The target was a glyoxalase from Pseudomonadota, with this sequence: MFTHAFVGSNDIEKSRQFYDATMGVLGYQNVVPPEAGQLVYAGPTGTFIVGPPLNGEPATHANGGTLGFAAPDDATVAAWHAAGLAAGGRCDGEPGPRERAPNQSVGAYLRDPDGNKICAFHMRH

The starting binder was a nanobody, numbered here sequentially along its chain: EVQLVESGGGVVQPGRSLRLSCAASGFTISDYSMHWVRQAPGKGLEWIGNITPDGTIYYNPSLKSLVTISRDDSTNTLYLQMNSLRAEDTAIYYCAKLGPKDEEDPNKGSELYWGKGTLVTVSS

None of these binders was made or tested, so every structure and binding effect is a prediction.

The first variant carried two edits in the binder's CDR3, Leu98Lys and Lys108Gln, and its predicted binding was greatly reduced. Leu98 had rested against the target's Leu85, Cys91 and Glu94, whereas Lys108 had only grazed the target's Arg90 and Arg111. After the edits, the model could not place the binder with confidence. A charged lysine beside nonpolar target side chains was a plausible cause, although the two edits were not separated. The starting design remained the template, the running best on which each new variant was built.

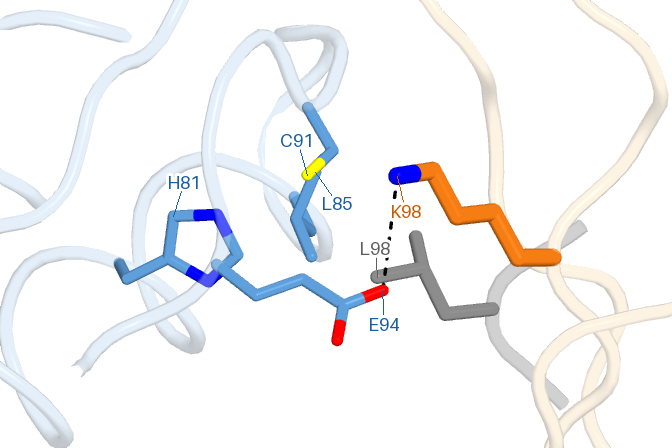
Leu98Lys is shown near target His81, Leu85, Cys91 and Glu94, with the old side chain gray, the new one orange and the target's residues blue. The close-ups each come from a single predicted structure, whose polar contacts are dashed; only those that persist from model to model count as bonds in the text.

Next came Ser33Arg, in CDR1, which was predicted to bind far worse than the template. The serine had made a hydrogen bond to Glu94, in a target loop. An arginine might seem a natural partner for a glutamate, yet no reliable binding arrangement emerged. Perhaps the space suited a short polar group and left no room for a long side chain, whatever its charge.

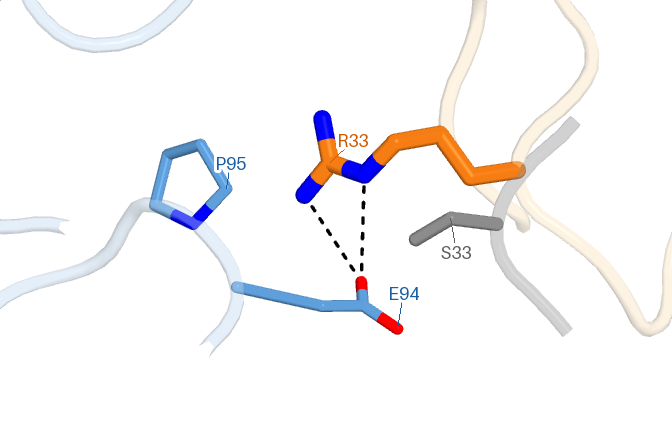
Ser33Arg is shown beside target Glu94 and Pro95.

Tyr58Arg in CDR2, together with Leu112Gly in CDR3, made the nanobody much less likely to bind, by the model. Tyr58 had lain against the target's Ala78 and Pro95, and Leu112 against its Leu85. The variant had no dependable fit to the target. One edit put a charge where an aromatic ring had covered nonpolar surface, and the other removed a hydrophobic side chain altogether, so either could have been responsible.

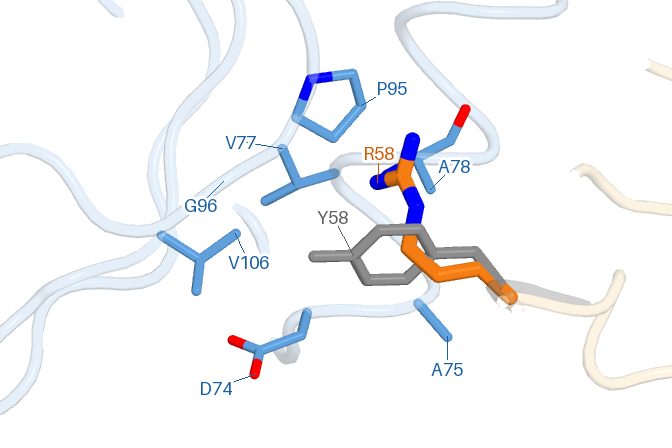
Tyr58Arg is laid onto the template's pose, near target Asp74, Ala78 and Pro95.

His35Asn, in CDR1, reduced predicted binding. The histidine had just reached Ala82 and Leu85 on a target helix, and the smaller asparagine made no lasting contact with the target. This suggested that even a lightly touching ring could be useful, perhaps by filling space or supporting neighbouring binder residues. The histidine stayed.

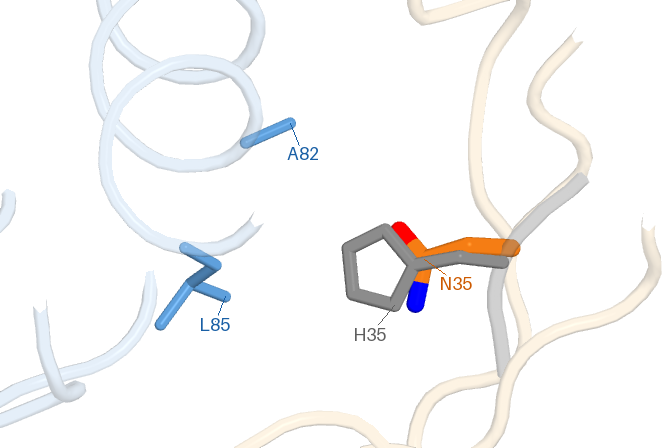
His35Asn is shown with target Ala82 and Leu85.

Ser110Arg, in CDR3, improved predicted binding. The serine's backbone had formed a hydrogen bond with the backbone of Cys91, in a target strand. Arginine kept that bond and added a salt bridge to the target's Glu94. The likely benefit was that a residue already held by its main chain could now reach a nearby negative charge with its side chain. This variant became the template.

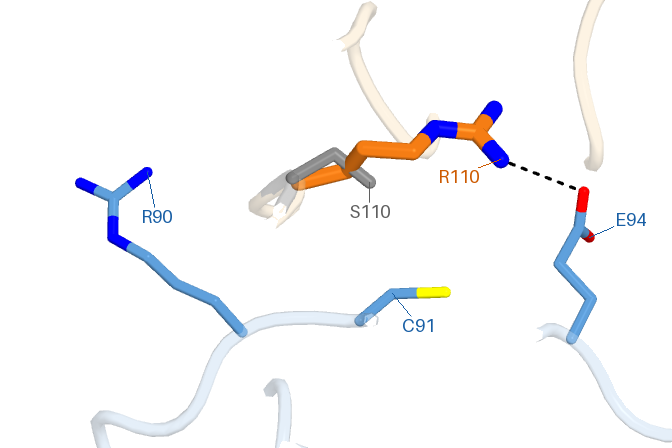
Ser110Arg is shown with target Arg90, Cys91 and Glu94.

On that template, the CDR2 edit Thr52Asn was predicted to be harmful. Threonine had made only glancing contact with the target's Glu94. Asparagine formed a hydrogen bond to the backbone of target Pro95, and the binder's Arg110 also settled against Cys91 and Glu94. These added contacts did not explain the result. In general, a new hydrogen bond need not repay the cost of taking a polar group out of water.

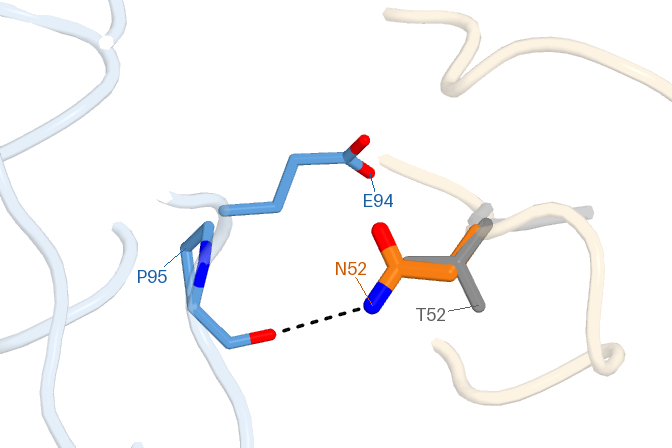
Thr52Asn is shown next to target Glu94 and Pro95.

With Asn107Thr and Arg110Leu, both in CDR3, the nanobody was predicted to bind much worse. Asn107 had scarcely met the target's Arg111, while Arg110 had supplied the backbone bond to Cys91 and the salt bridge to Glu94. The model found no convincing complex for the variant. Leucine cannot form a salt bridge, which made position 110 the natural suspect, but this pair alone could not settle the matter.

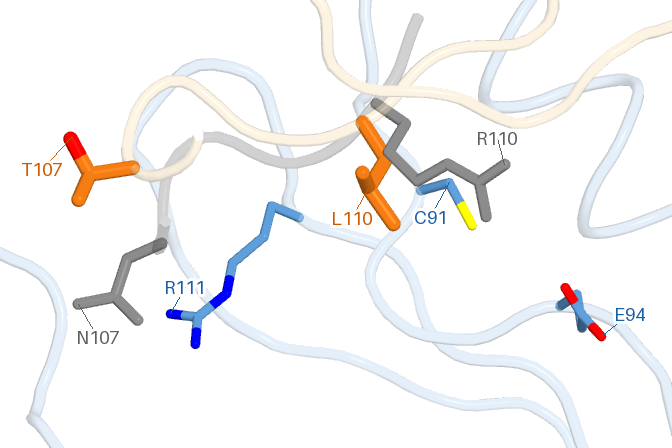
Arg110Leu and Asn107Thr are shown with target Cys91, Glu94 and Arg111.

Lys108Arg and Glu111Asp, two CDR3 edits that preserved charge, sharply reduced predicted binding. At position 108, lysine and arginine alike lay against the target's Arg90, positive charge near positive charge. The binder's Glu111 had both pressed against Arg90 and formed a salt bridge with it, and the shorter aspartate kept only the salt bridge. Elsewhere, framework Trp114 lost its contact with target Ala86. The lost packing may have mattered more than the retained charge pair, though neither edit was tried alone.

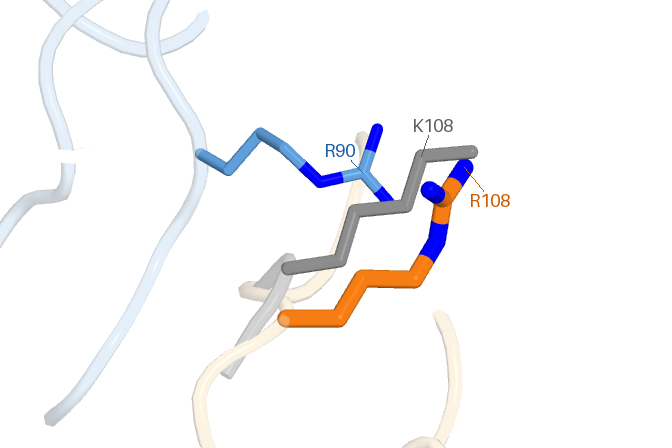
Lys108Arg is shown beside target Arg90.

Glu111Arg reversed a charge in CDR3 and was predicted to be helpful. The salt bridge to the target's Arg90 disappeared, and the binder's new arginine lay against that residue despite their like charges. Arginines can stack through their flat guanidinium groups and touch along their long stems, which might have offset the repulsion. The contacts did not fully explain the gain, but together with the aspartate variant they suggested that reach and packing counted for more here than opposite charge. The template now carried Ser110Arg and Glu111Arg.

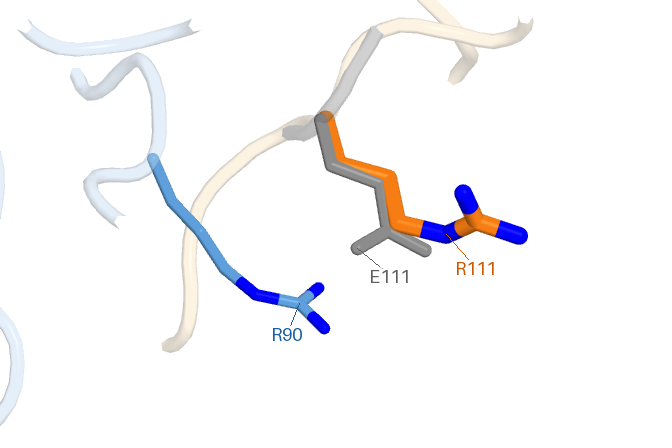
Glu111Arg is shown beside target Arg90.

Thr52Ala in CDR2 and Asn107Thr in CDR3 together made the nanobody more likely to bind, by the model. Position 52 had no persistent target contact in either the template or the variant, and position 107 brushed the target's Arg111 in both. The contacts therefore offered no explanation, and neither edit could take the credit alone. Both were carried forward into the template. Since Asn107Thr was acceptable here, Arg110Leu looked the more probable cause of the earlier loss in which it had taken part.

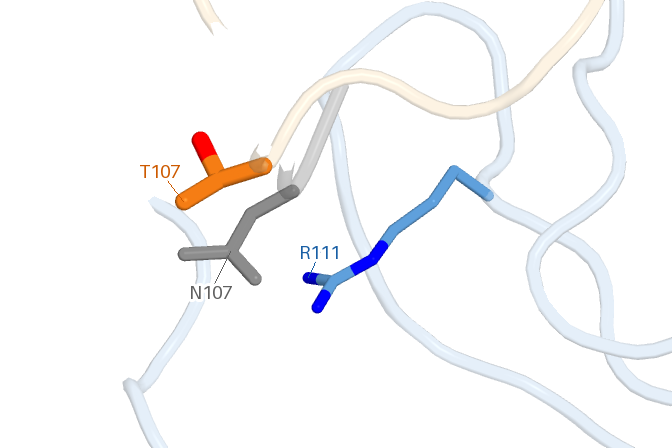
Asn107Thr is shown near target Arg111.

The next variant combined Ser33Val in CDR1 with Leu112Pro in CDR3, and was predicted to bind far worse. Ser33 had been hydrogen-bonded to target Glu94, and Leu112 had leaned on target Leu85. With both replaced, the binder's position became uncertain. Valine has no hydroxyl to offer the glutamate, and proline both restricts the backbone and lacks leucine's reach. Either change, or both, could have disturbed the interface.

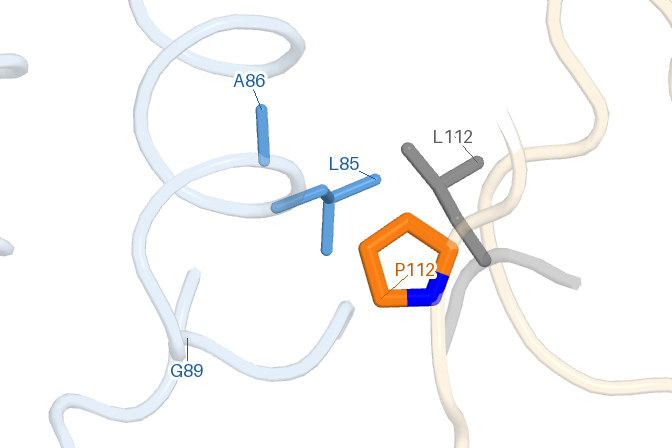
Leu112Pro is shown with target Leu85, Ala86 and Gly89.

Leu112Ile, tried alone, greatly reduced predicted binding. Where leucine had met Leu85 on the target helix, its isomer gave no trustworthy complex. The two side chains have the same size and similar hydrophobicity, but isoleucine branches closer to the backbone. The inference was that this position depended on shape, or on the local backbone conformation, and that being nonpolar was not enough.

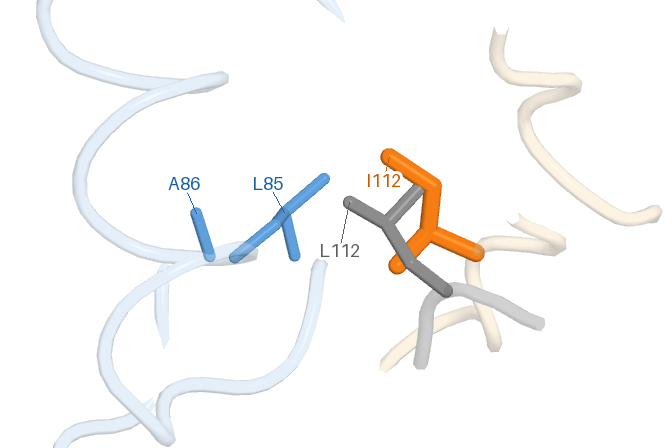
Leu112Ile is shown with target Leu85 and Ala86.

At the same position, Leu112Trp was predicted to be very harmful. Tryptophan offered more nonpolar surface than the leucine that had touched target Leu85, but the model could no longer settle on a bound arrangement. Its rigid double ring may have been too bulky to lie against the helix. Glycine and proline, each with a second edit, had also fared badly here, in keeping with a close fit around leucine.

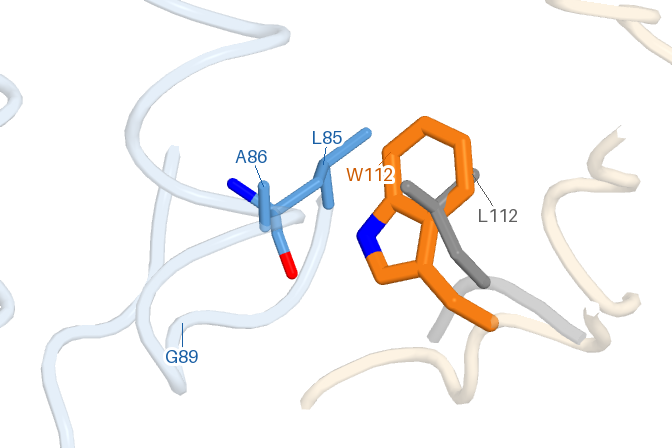
Leu112Trp is laid onto the template's pose, near target Leu85, Ala86 and Gly89.

Arg110Tyr, in CDR3, left the nanobody much less likely to bind, by the model. Tyrosine preserved the backbone hydrogen bond to target Cys91 but lost the salt bridge to Glu94. This single edit helped to separate the residue's two roles. Serine, arginine and tyrosine had all made the main-chain bond, so arginine's advantage most likely came from its side chain pairing with the glutamate.

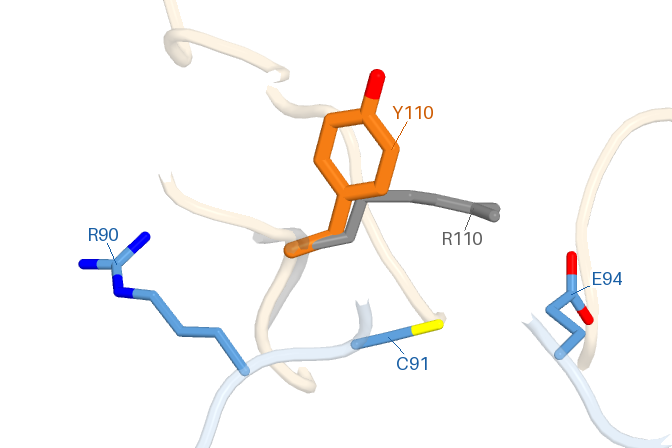
Arg110Tyr is shown with target Arg90, Cys91 and Glu94.

When His35Phe in CDR1 was paired with Arg110Phe in CDR3, predicted binding was severely reduced. In the template, His35 had lightly touched target Ala82 and Leu85, and Arg110 had engaged Cys91 and Glu94. The variant could not be placed reliably. Phenylalanine at 110 could no more form the salt bridge than tyrosine could, which may have been enough to account for the loss. The effect of His35Phe itself remained unknown.

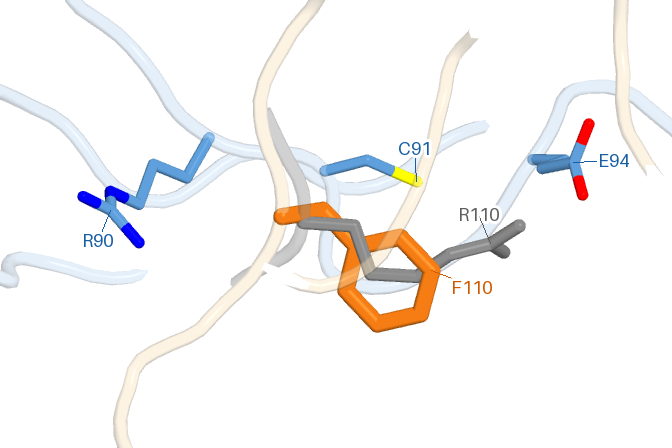
Arg110Phe is laid onto the template's pose, near target Arg90, Cys91 and Glu94.

The CDR3 variant Asp102Gly was predicted to bind worse than the template. Aspartate had sat at the very edge of contact with the target's Arg90, and glycine made no consistent contact. The negative charge may have eased the crowding of positive groups around Arg90, or glycine may have made the loop more flexible. So faint a contact could not distinguish these explanations.

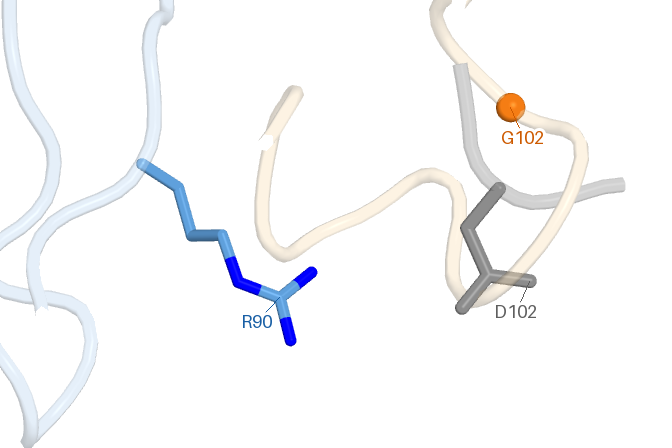
Asp102Gly is shown near target Arg90.

Gly109Asp, also in CDR3, was predicted to be strongly harmful. Glycine had used its backbone to form a hydrogen bond with the target's Arg90. Although aspartate brought a complementary charge, the model produced no well-defined complex. Glycine fits tight spaces and adopts backbone angles that other residues find costly, so adding a side chain may have displaced this bond and the neighbouring one between binder Arg110 and target Cys91.

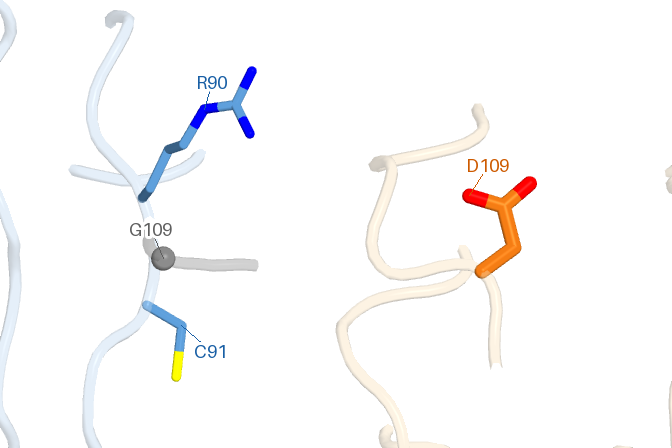
Gly109Asp is laid onto the template's pose, near target Arg90 and Cys91.

With Leu98Phe in CDR3, the nanobody was predicted to bind far worse. Leucine had nestled among the target's Leu85, Cys91 and Glu94, where helix, strand and loop came together, and with phenylalanine no credible bound position was found. The ring kept the hydrophobic character but was probably too large or too rigid for the site. Lysine had also fared badly here, albeit with a second edit, so both shape and polarity may have mattered.

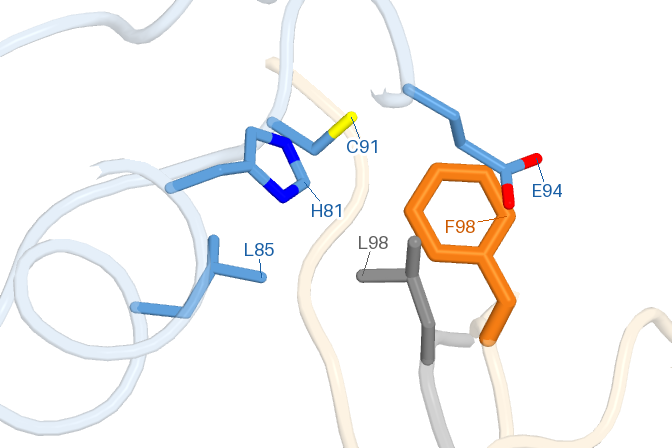
Leu98Phe is shown with target His81, Leu85, Cys91 and Glu94.

The best design overall was thus the template carrying Thr52Ala, Asn107Thr, Ser110Arg and Glu111Arg. It was predicted to bind far better than the starting nanobody, and its interface was modelled with confidence. Its sequence was: EVQLVESGGGVVQPGRSLRLSCAASGFTISDYSMHWVRQAPGKGLEWIGNIAPDGTIYYNPSLKSLVTISRDDSTNTLYLQMNSLRAEDTAIYYCAKLGPKDEEDPTKGRRLYWGKGTLVTVSS

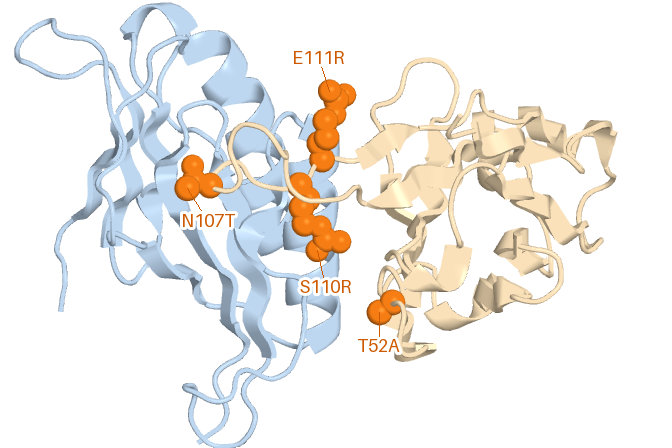
The whole final complex is shown with the target pale blue, the binder pale orange and the side chains that differ from the start as orange spheres.

Taken together, the predictions favored a binder that covered the target's helical surface with well-fitted nonpolar side chains. The binder's Leu98 and Leu112 both met target Leu85, and leucine was preferred over every replacement tried at either position. Binder Tyr58 lay against target Asp74, Ala78 and Pro95. The framework contributed too, with Trp47 on target Ala78, Ala79 and Ala82, Pro61 on Ala75, and Trp114 on Ala86, although these binder residues were never edited.

Along the target's strand and loop, the predictions favored a small hydrogen-bonding serine at binder position 33 for Glu94, glycine at 109 for the backbone bond to Arg90, and arginine at 110 to engage both the Cys91 backbone and the Glu94 side chain. At binder position 111 they preferred an arginine lying against Arg90 to an acid paired with it. At the margins, they favored keeping the binder's His35 and Asp102, and adopting Ala52 and Thr107 as a pair.

The changes to avoid, by the model, were enlarging or reshaping the two leucines, putting a long side chain at 33 or an aspartate at 109, and trading Arg110 for an aromatic or other nonpolar residue. An opposite charge or an extra hydrogen bond did not by itself improve predicted binding, and seemed useful only where the side chain also fitted.